Scientist: The target is RNA polymerase from Actinomycetes, possibly just one domain: MNDPQAEFTALFEAQYTPVLRYALREVPRHTAHDVAAETFLTAWRRLPEVPDPPLPWLLGVARRVVANQRRGETRRHALRLAVEQHRPPAGGNPAETLVERDTVRAALGRLSTADRELLTLIGWDGLSVREAAQVLGIRPGAASVRLHRARRRLQEQLPTPTTPSSEHTPASTRPAAPAHPRPVTEEAS

The starting minibinder is: MSKLEEIIKRLKGSNFPPEVKEAMIEVLKKKGDKAIDIVEIDDEKRIIRFYYWVYVLGPDDDDDD

Modelled complex:
Amino acid sequence: MNDPQAEFTALFEAQYTPVLRYALREVPRHTAHDVAAETFLTAWRRLPEVPDPPLPWLLGVARRVVANQRRGETRRHALRLAVEQHRPPAGGNPAETLVERDTVRAALGRLSTADRELLTLIGWDGLSVREAAQVLGIRPGAASVRLHRARRRLQEQLPTPTTPSSEHTPASTRPAAPAHPRPVTEEAS
Amino acid sequence: MSKLEEIIKRLKGSNFPPEVKEAMIEVLKKKGDKAIDIVEIDDEKRIIRFYYWVYVLGPDDDDDD
């Protein structure tokens, strides 16, 4: 009832998947479960400090766990990077999805760590700007400024679309602006 | 042996506090092996949504956008 174990179990059940999703993006699959476990160990030890909503706090912890893992792996760093594979492109419409993911990941890799984290916390994890700022330990105003800048820089890293708005869709109200790229196997030629 | 069973077995032998260990094992057993596969499939849908957010929706800095 007002049992810390029951409270923790509910927290873990509700938040394990989002924390695992974050970890899977940042580290190999085997390590991702360790990151999630370490994150929830911290949550157990500091259960009274876990806020509502808890996810931004949990991801802040997970972020620090990933950083500590990378620091410990600095000495084995080259080996892990060489074998880091995220997953085969097993599901969905593979060719288009695979190239889109690789293009976006490469572009994210060219951004600063903080900009990449901000974009993915919002775009992948579904956090608000304020929640992402909490994860990163920065002010919401600073996060907002960096988000706009990071989004523009990401767009600049993506290839220019071959035919950004053919005459058939001149009214795409989305600004053709983003030089969007990447028709993978299916160039819209 | 499934990947999740391997993880649970390693967790049982770990130095984690018993209460935390038992709570985590209970949750992992309920989720089963497919929790990882579900995350991967969901990530494909999220990258499509992320791409749409980057190019189409623009800088709506509020919550779920």

Every structure and outcome here is a prediction, not an experimental measurement.

For the first trial, how does K3D+I47E+G58Y affect the binder's predicted affinity?

Colleague: Predicted affinity decreases. The variant has no reliable pose, so only the old contacts offer clues. Binder Ile47 lies against target Arg101 and Trp124, and a carboxylate may suit that aromatic ring poorly. Any relief of the repulsion between binder Lys3 and target Arg29 apparently falls short.

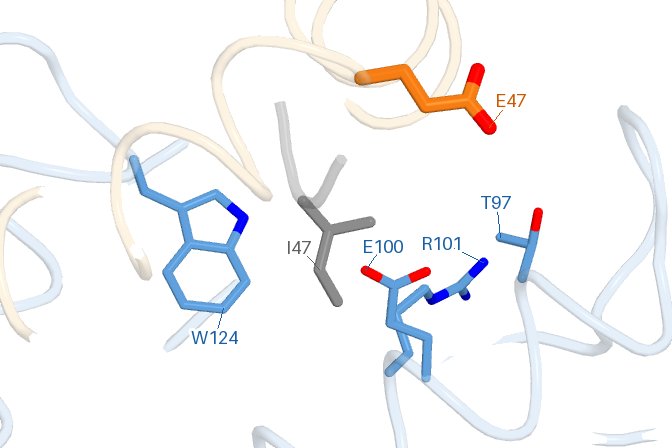
I47E laid onto the earlier pose, with the old side chain gray, the new one orange, and target residues including Arg101 and Trp124 blue. Here and below, any dashes link polar atoms that lie close in one sampled model; a bond that most other predictions lack is treated as absent in the text.

Scientist: Is modelled binding lost with F16E+K30H+V54P?

Colleague: Yes, predicted binding declines, and the new contacts are uncertain. Binder Phe16 covers target Ala37 and Leu41, an unlikely home for a charge. Proline could also distort the third helix, where binder Val54 makes a backbone hydrogen bond to target Gln155.

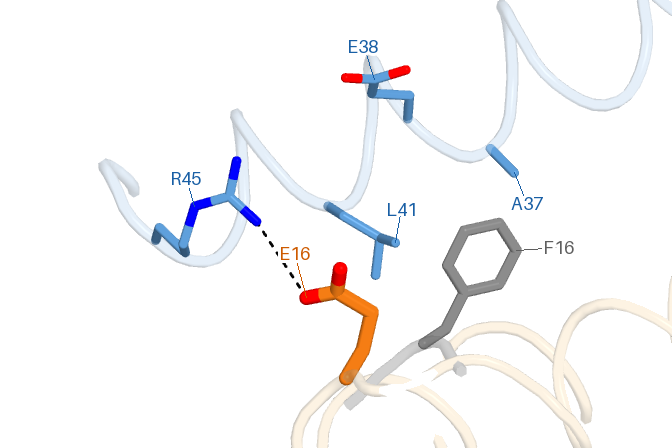
F16E beside target Ala37, Glu38 and Leu41.

Scientist: Is Y51R+D60E+D63Y predicted to gain or lose affinity?

Colleague: Likely to lose it. Binder Tyr51 rests against target Glu100, while the binder's Asp60 and Asp63 hardly engage. Arginine could pair with that glutamate, so perhaps the ring matters more, but no dependable pose settles it.

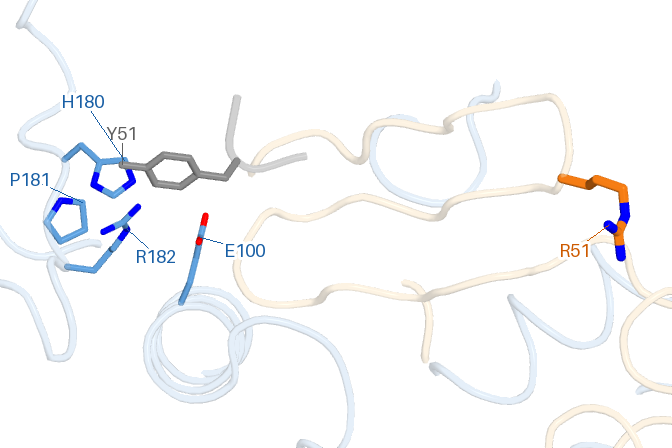
Y51R laid onto the earlier pose, near target Glu100.

Scientist: Relative to the running best, would I36L+I47A be expected to raise or lower binding?

Colleague: Raise it, most likely, so both swaps carry forward. Binder Ala47 still meets target Arg101 and Trp124, and binder position 36 trades a glancing contact with target His33 for one with Leu20. A small, uncharged residue seems sufficient at 47, though these contacts don't explain the gain.

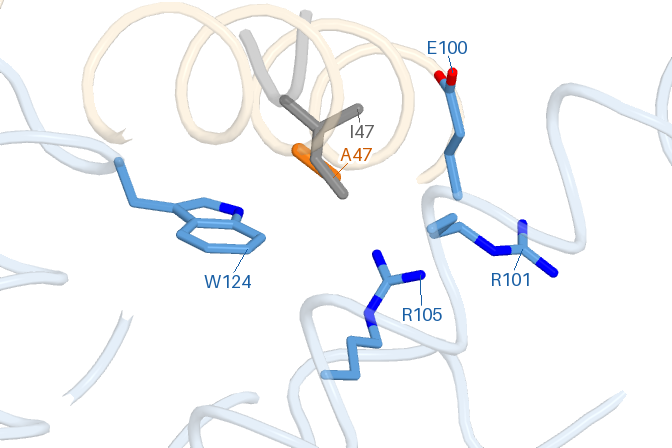
I47A beside target Arg101 and Trp124.

Scientist: Is computed binding diminished with P17A+K30Q+E44L?

Colleague: Yes, greatly diminished in the prediction, with no trustworthy pose. The swaps remove salt bridges from binder Lys30 to target Glu13 and from binder Glu44 to target Arg101. Losing proline may also loosen the binder's loop.

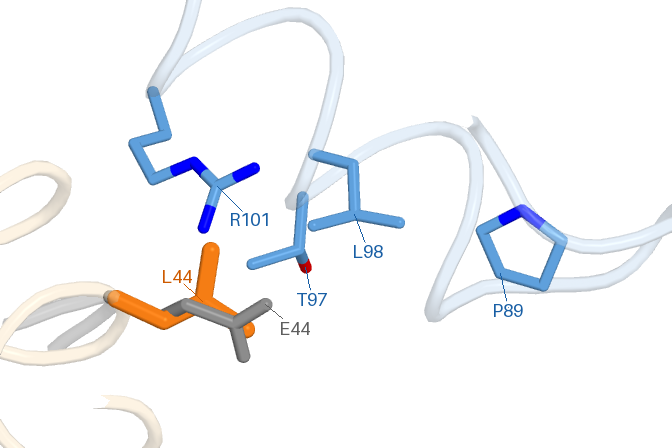
E44L near target Thr97 and Arg101.

Scientist: What is K31Y+A35F+L36I expected to do to affinity?

Colleague: Computed affinity drops sharply. Binder Lys31 hydrogen-bonds to the backbone of target Glu13, while the binder's Ala35 and Leu36 make little contact. The added rings may crowd the interface, but the variant's placement is unresolved.

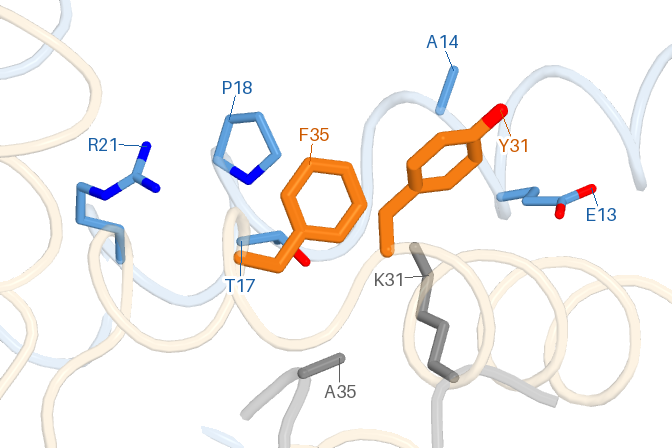
K31Y+A35F laid onto the earlier pose, near target Glu13 and Thr17.

Scientist: Is predicted binding lost with F16D+E40D+D43E?

Colleague: Yes, modelled binding declines, without a clear pose. Binder Phe16, which touches target Leu41, again becomes an acid, plausibly sacrificing hydrophobic contact. Shortening binder Glu40, next to target Val83, could also contribute.

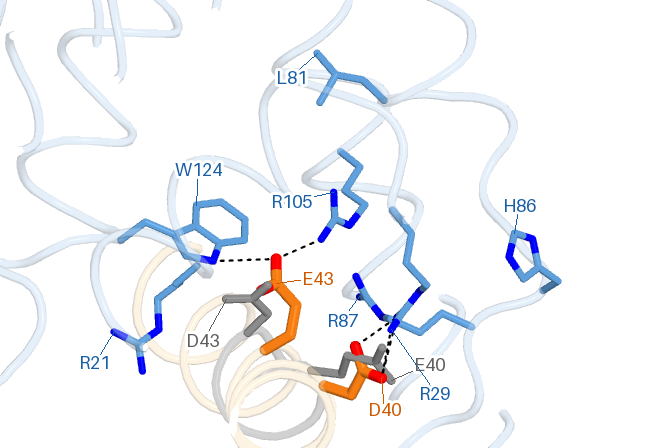
E40D+D43E with target Arg21, Arg29 and Trp124.

Scientist: Is A23I+D43N+G58E predicted to gain or lose affinity?

Colleague: It is expected to gain a great deal, and becomes the running best. The pose shifts, and binder Ile23 reaches target Gln5, Phe8 and Thr9, where alanine meets only Thr9. Binder positions 43 and 58 still only graze the target. Fuller nonpolar packing is the likeliest reason, although no swap is isolated.

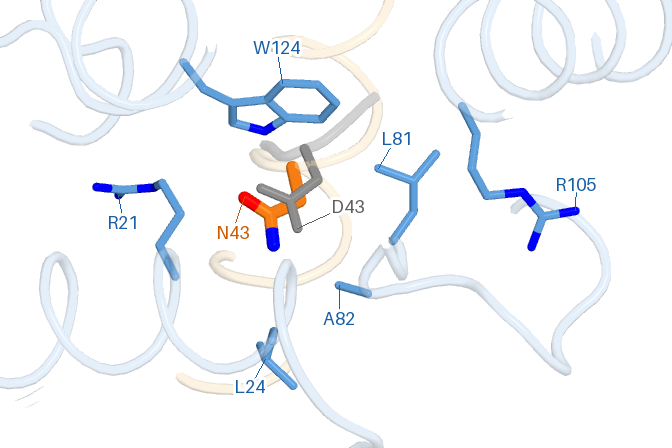
D43N near target Arg21, Leu24 and Trp124.

Scientist: Would R46Q+W53A+D63I be expected to raise or lower binding?

Colleague: Lower it, most likely. Binder Trp53 nestles among target Leu119, Ile122, Gly123, Leu147 and Arg151, whereas alanine holds none of them in the altered pose. Binder Gln46 avoids arginine's like-charge encounter with target Arg21 but loses the hydrogen bond to target Trp124's backbone.

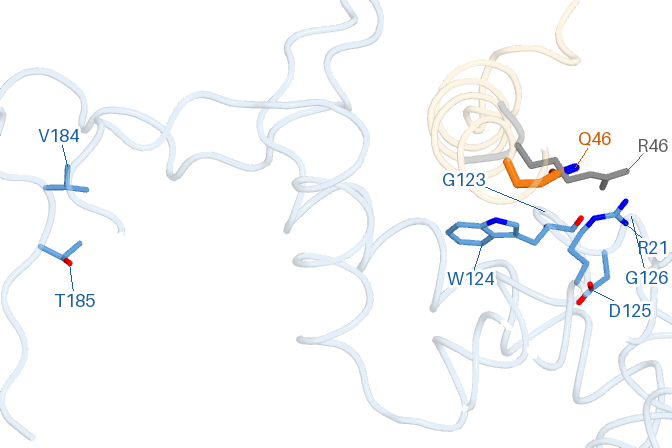
R46Q beside target Arg21 and Trp124.

Scientist: Is modelled binding diminished with I23A+Y55F+D65Q?

Colleague: Yes, predicted binding falls steeply, and the variant can't be placed reliably. Shrinking binder Ile23 presumably gives up target Gln5 and Phe8. Binder Tyr55, against target Leu158, also loses its hydroxyl, so the cause may be shared.

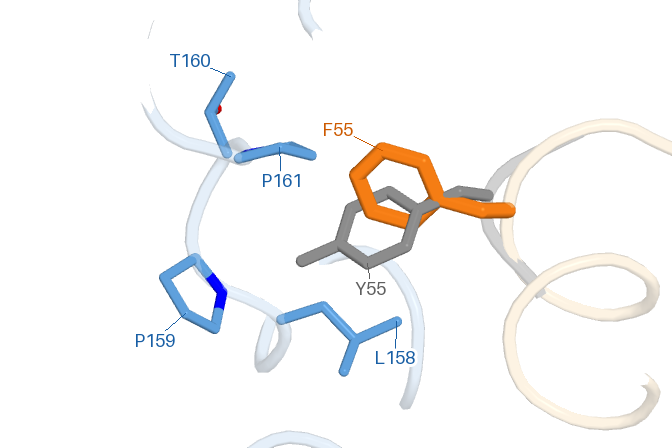
Y55F beside target Leu158 and Pro159.

Scientist: How does E19S+V27F affect computed affinity?

Colleague: Predicted affinity decreases greatly. Binder position 19 leaves target Trp44 and hydrogen-bonds to Gln5 instead. Binder Phe27 keeps target Phe12 but exchanges Glu13 for Tyr16. The binder moves, its loop losing contacts with target Ala37, Glu38 and Leu41, perhaps because the larger ring displaces the second helix.

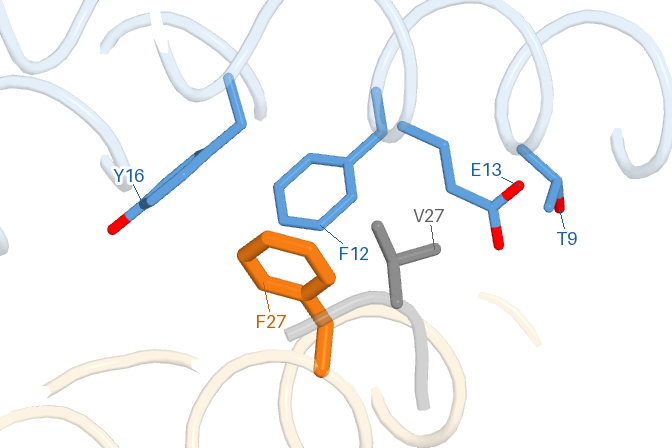
V27F among target Phe12, Glu13 and Tyr16.

Scientist: Is predicted binding lost with I23A+V27I+D65Q?

Colleague: Yes, computed binding declines sharply. Binder Ala23 only brushes target Thr9, which binder Ile27 now reaches, and binder Phe16 slides from target Ala37 and Glu38 to Phe8, Phe40 and Trp44. Both returns to alanine fare badly, suggesting Ile23 helps seat the helix. Both also include D65Q, though that position shows no lasting contact.

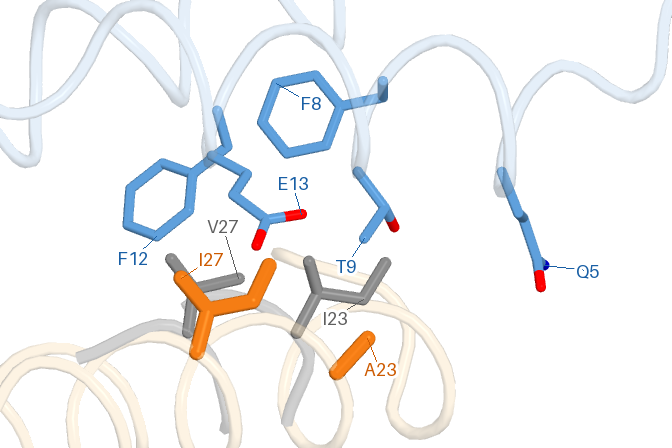
I23A+V27I with target Phe8, Thr9 and Phe12.

Scientist: Is I41V+R46F+W53M expected to gain or lose affinity?

Colleague: Likely to lose a lot. Binder Met53 retains target Leu119 and Gly123 but not Ile122 or Leu147, so it probably underfills tryptophan's pocket. Binder Phe46 finds new packing but forfeits the hydrogen bond to target Trp124. As the pose moves, binder Glu40 also loses its salt bridge to target Arg29.

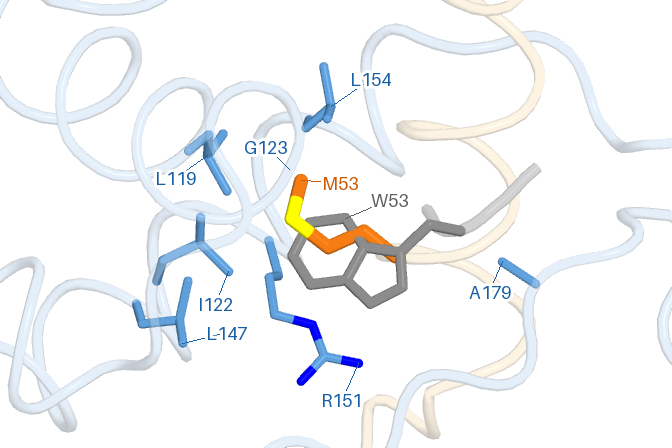
W53M among target Leu119, Ile122 and Leu147.

Scientist: Is N43A+I48L predicted to raise or lower binding?

Colleague: Lower it, most likely. Binder position 43 trades faint contacts with target Arg21, Leu24 and Trp124 for one with Arg105, while binder position 48 moves from target Thr97 to Glu100. These small changes offer no clear explanation.

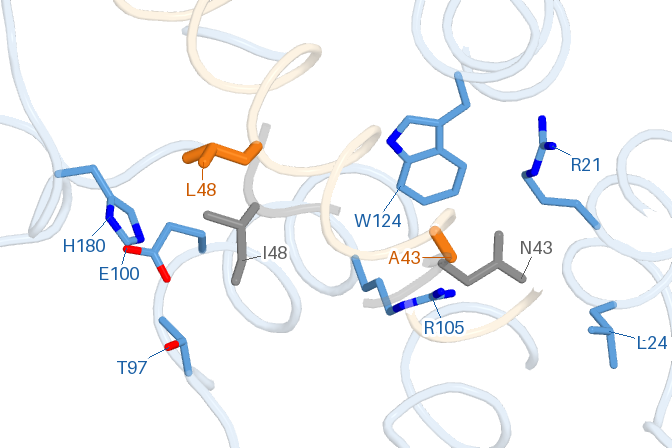
N43A+I48L with target Thr97, Glu100 and Trp124.

Scientist: Is modelled binding diminished with A35L+F50L+V54A?

Colleague: No, it is predicted to be enhanced, and all three swaps join the running best. Binder Leu35 reaches target Tyr16, which alanine doesn't. The binder's Leu50 and Ala54 touch less than their predecessors but keep target Trp124 and Leu154, respectively. Trimming them may let the helix settle, since binder Leu36 and Val39 now meet target Leu24.

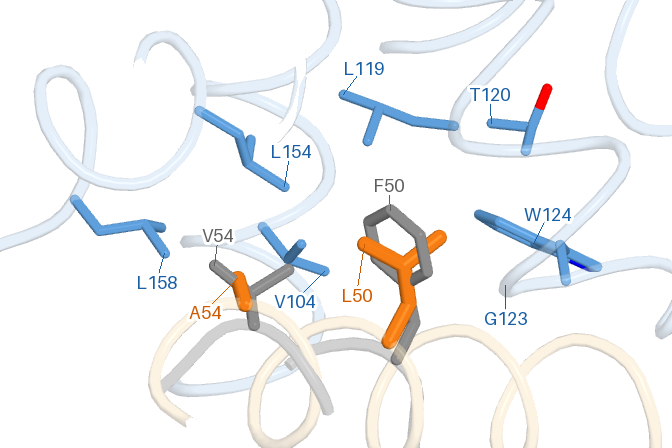
F50L+V54A near target Thr120, Trp124 and Leu154.

Scientist: What is the expected effect of L11V+Y55F on affinity?

Colleague: Predicted affinity decreases. Binder Phe55 lies along target Leu158 through Pro161 but lacks tyrosine's hydrogen bond to the Pro159 backbone. That hydroxyl probably matters, although binder Val11 also loses a faint contact with target Ala37, and binder Met24 leaves target Phe8.

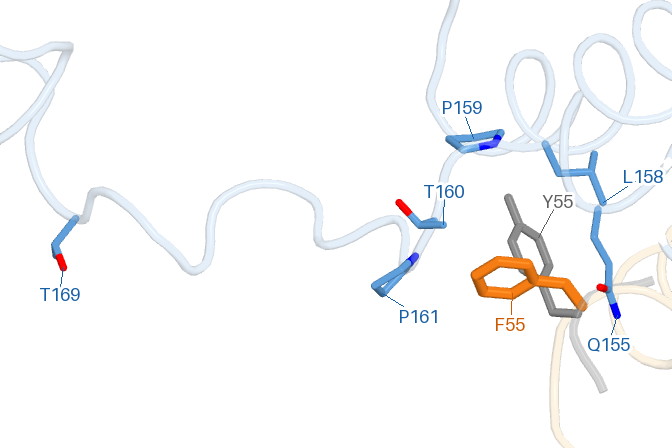
Y55F alongside target Leu158, Pro159 and Pro161.

Scientist: Which design is best overall?

Colleague: The one carrying A23I+A35L+I36L+D43N+I47A+F50L+V54A+G58E, predicted to bind far better than the start: MSKLEEIIKRLKGSNFPPEVKEIMIEVLKKKGDKLLDIVEIDNEKRAIRLYYWAYVLEPDDDDDD

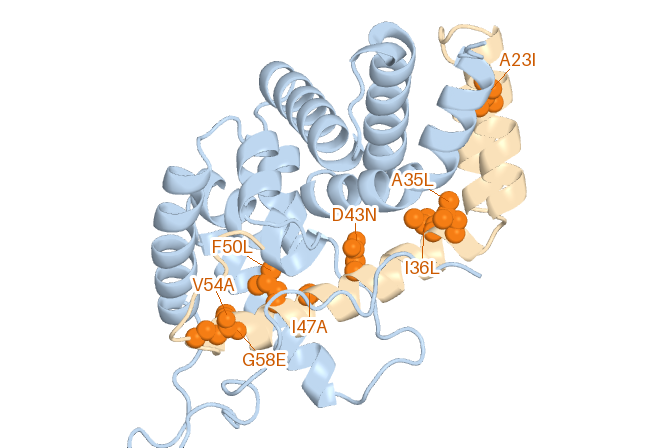
The whole final complex, with the target pale blue, the binder pale orange and side chains differing from the start as orange spheres.

Scientist: What does this target want from a binder?

Colleague: The predictions favor nonpolar packing on two patches, though grouped swaps make each position's role an inference. On the first, binder Phe16 covers target Ala37 and Leu41, while the binder's Val20, Ile23, Met24, Val27, Leu28 and Leu35 fit an aromatic surface including target Phe8, Phe12, Tyr16 and Trp44.

On the second, they favor a large aromatic at binder 53, with tryptophan reaching target Ile122 and Leu147, and tyrosines at 51 and 55. Smaller nonpolar residues suffice at binder 47, 50 and 54.

Polar links worth keeping run from the binder's Lys30 and Lys31 to target Glu13, and from its Glu40, Glu44 and Arg46 to target Arg29, Arg101 and Trp124, respectively. The predictions disfavor designs with acids at binder 16 or 47, smaller residues at 23 or 53, rings at 27, 31 or 35, proline at 54, or no hydroxyl at 55.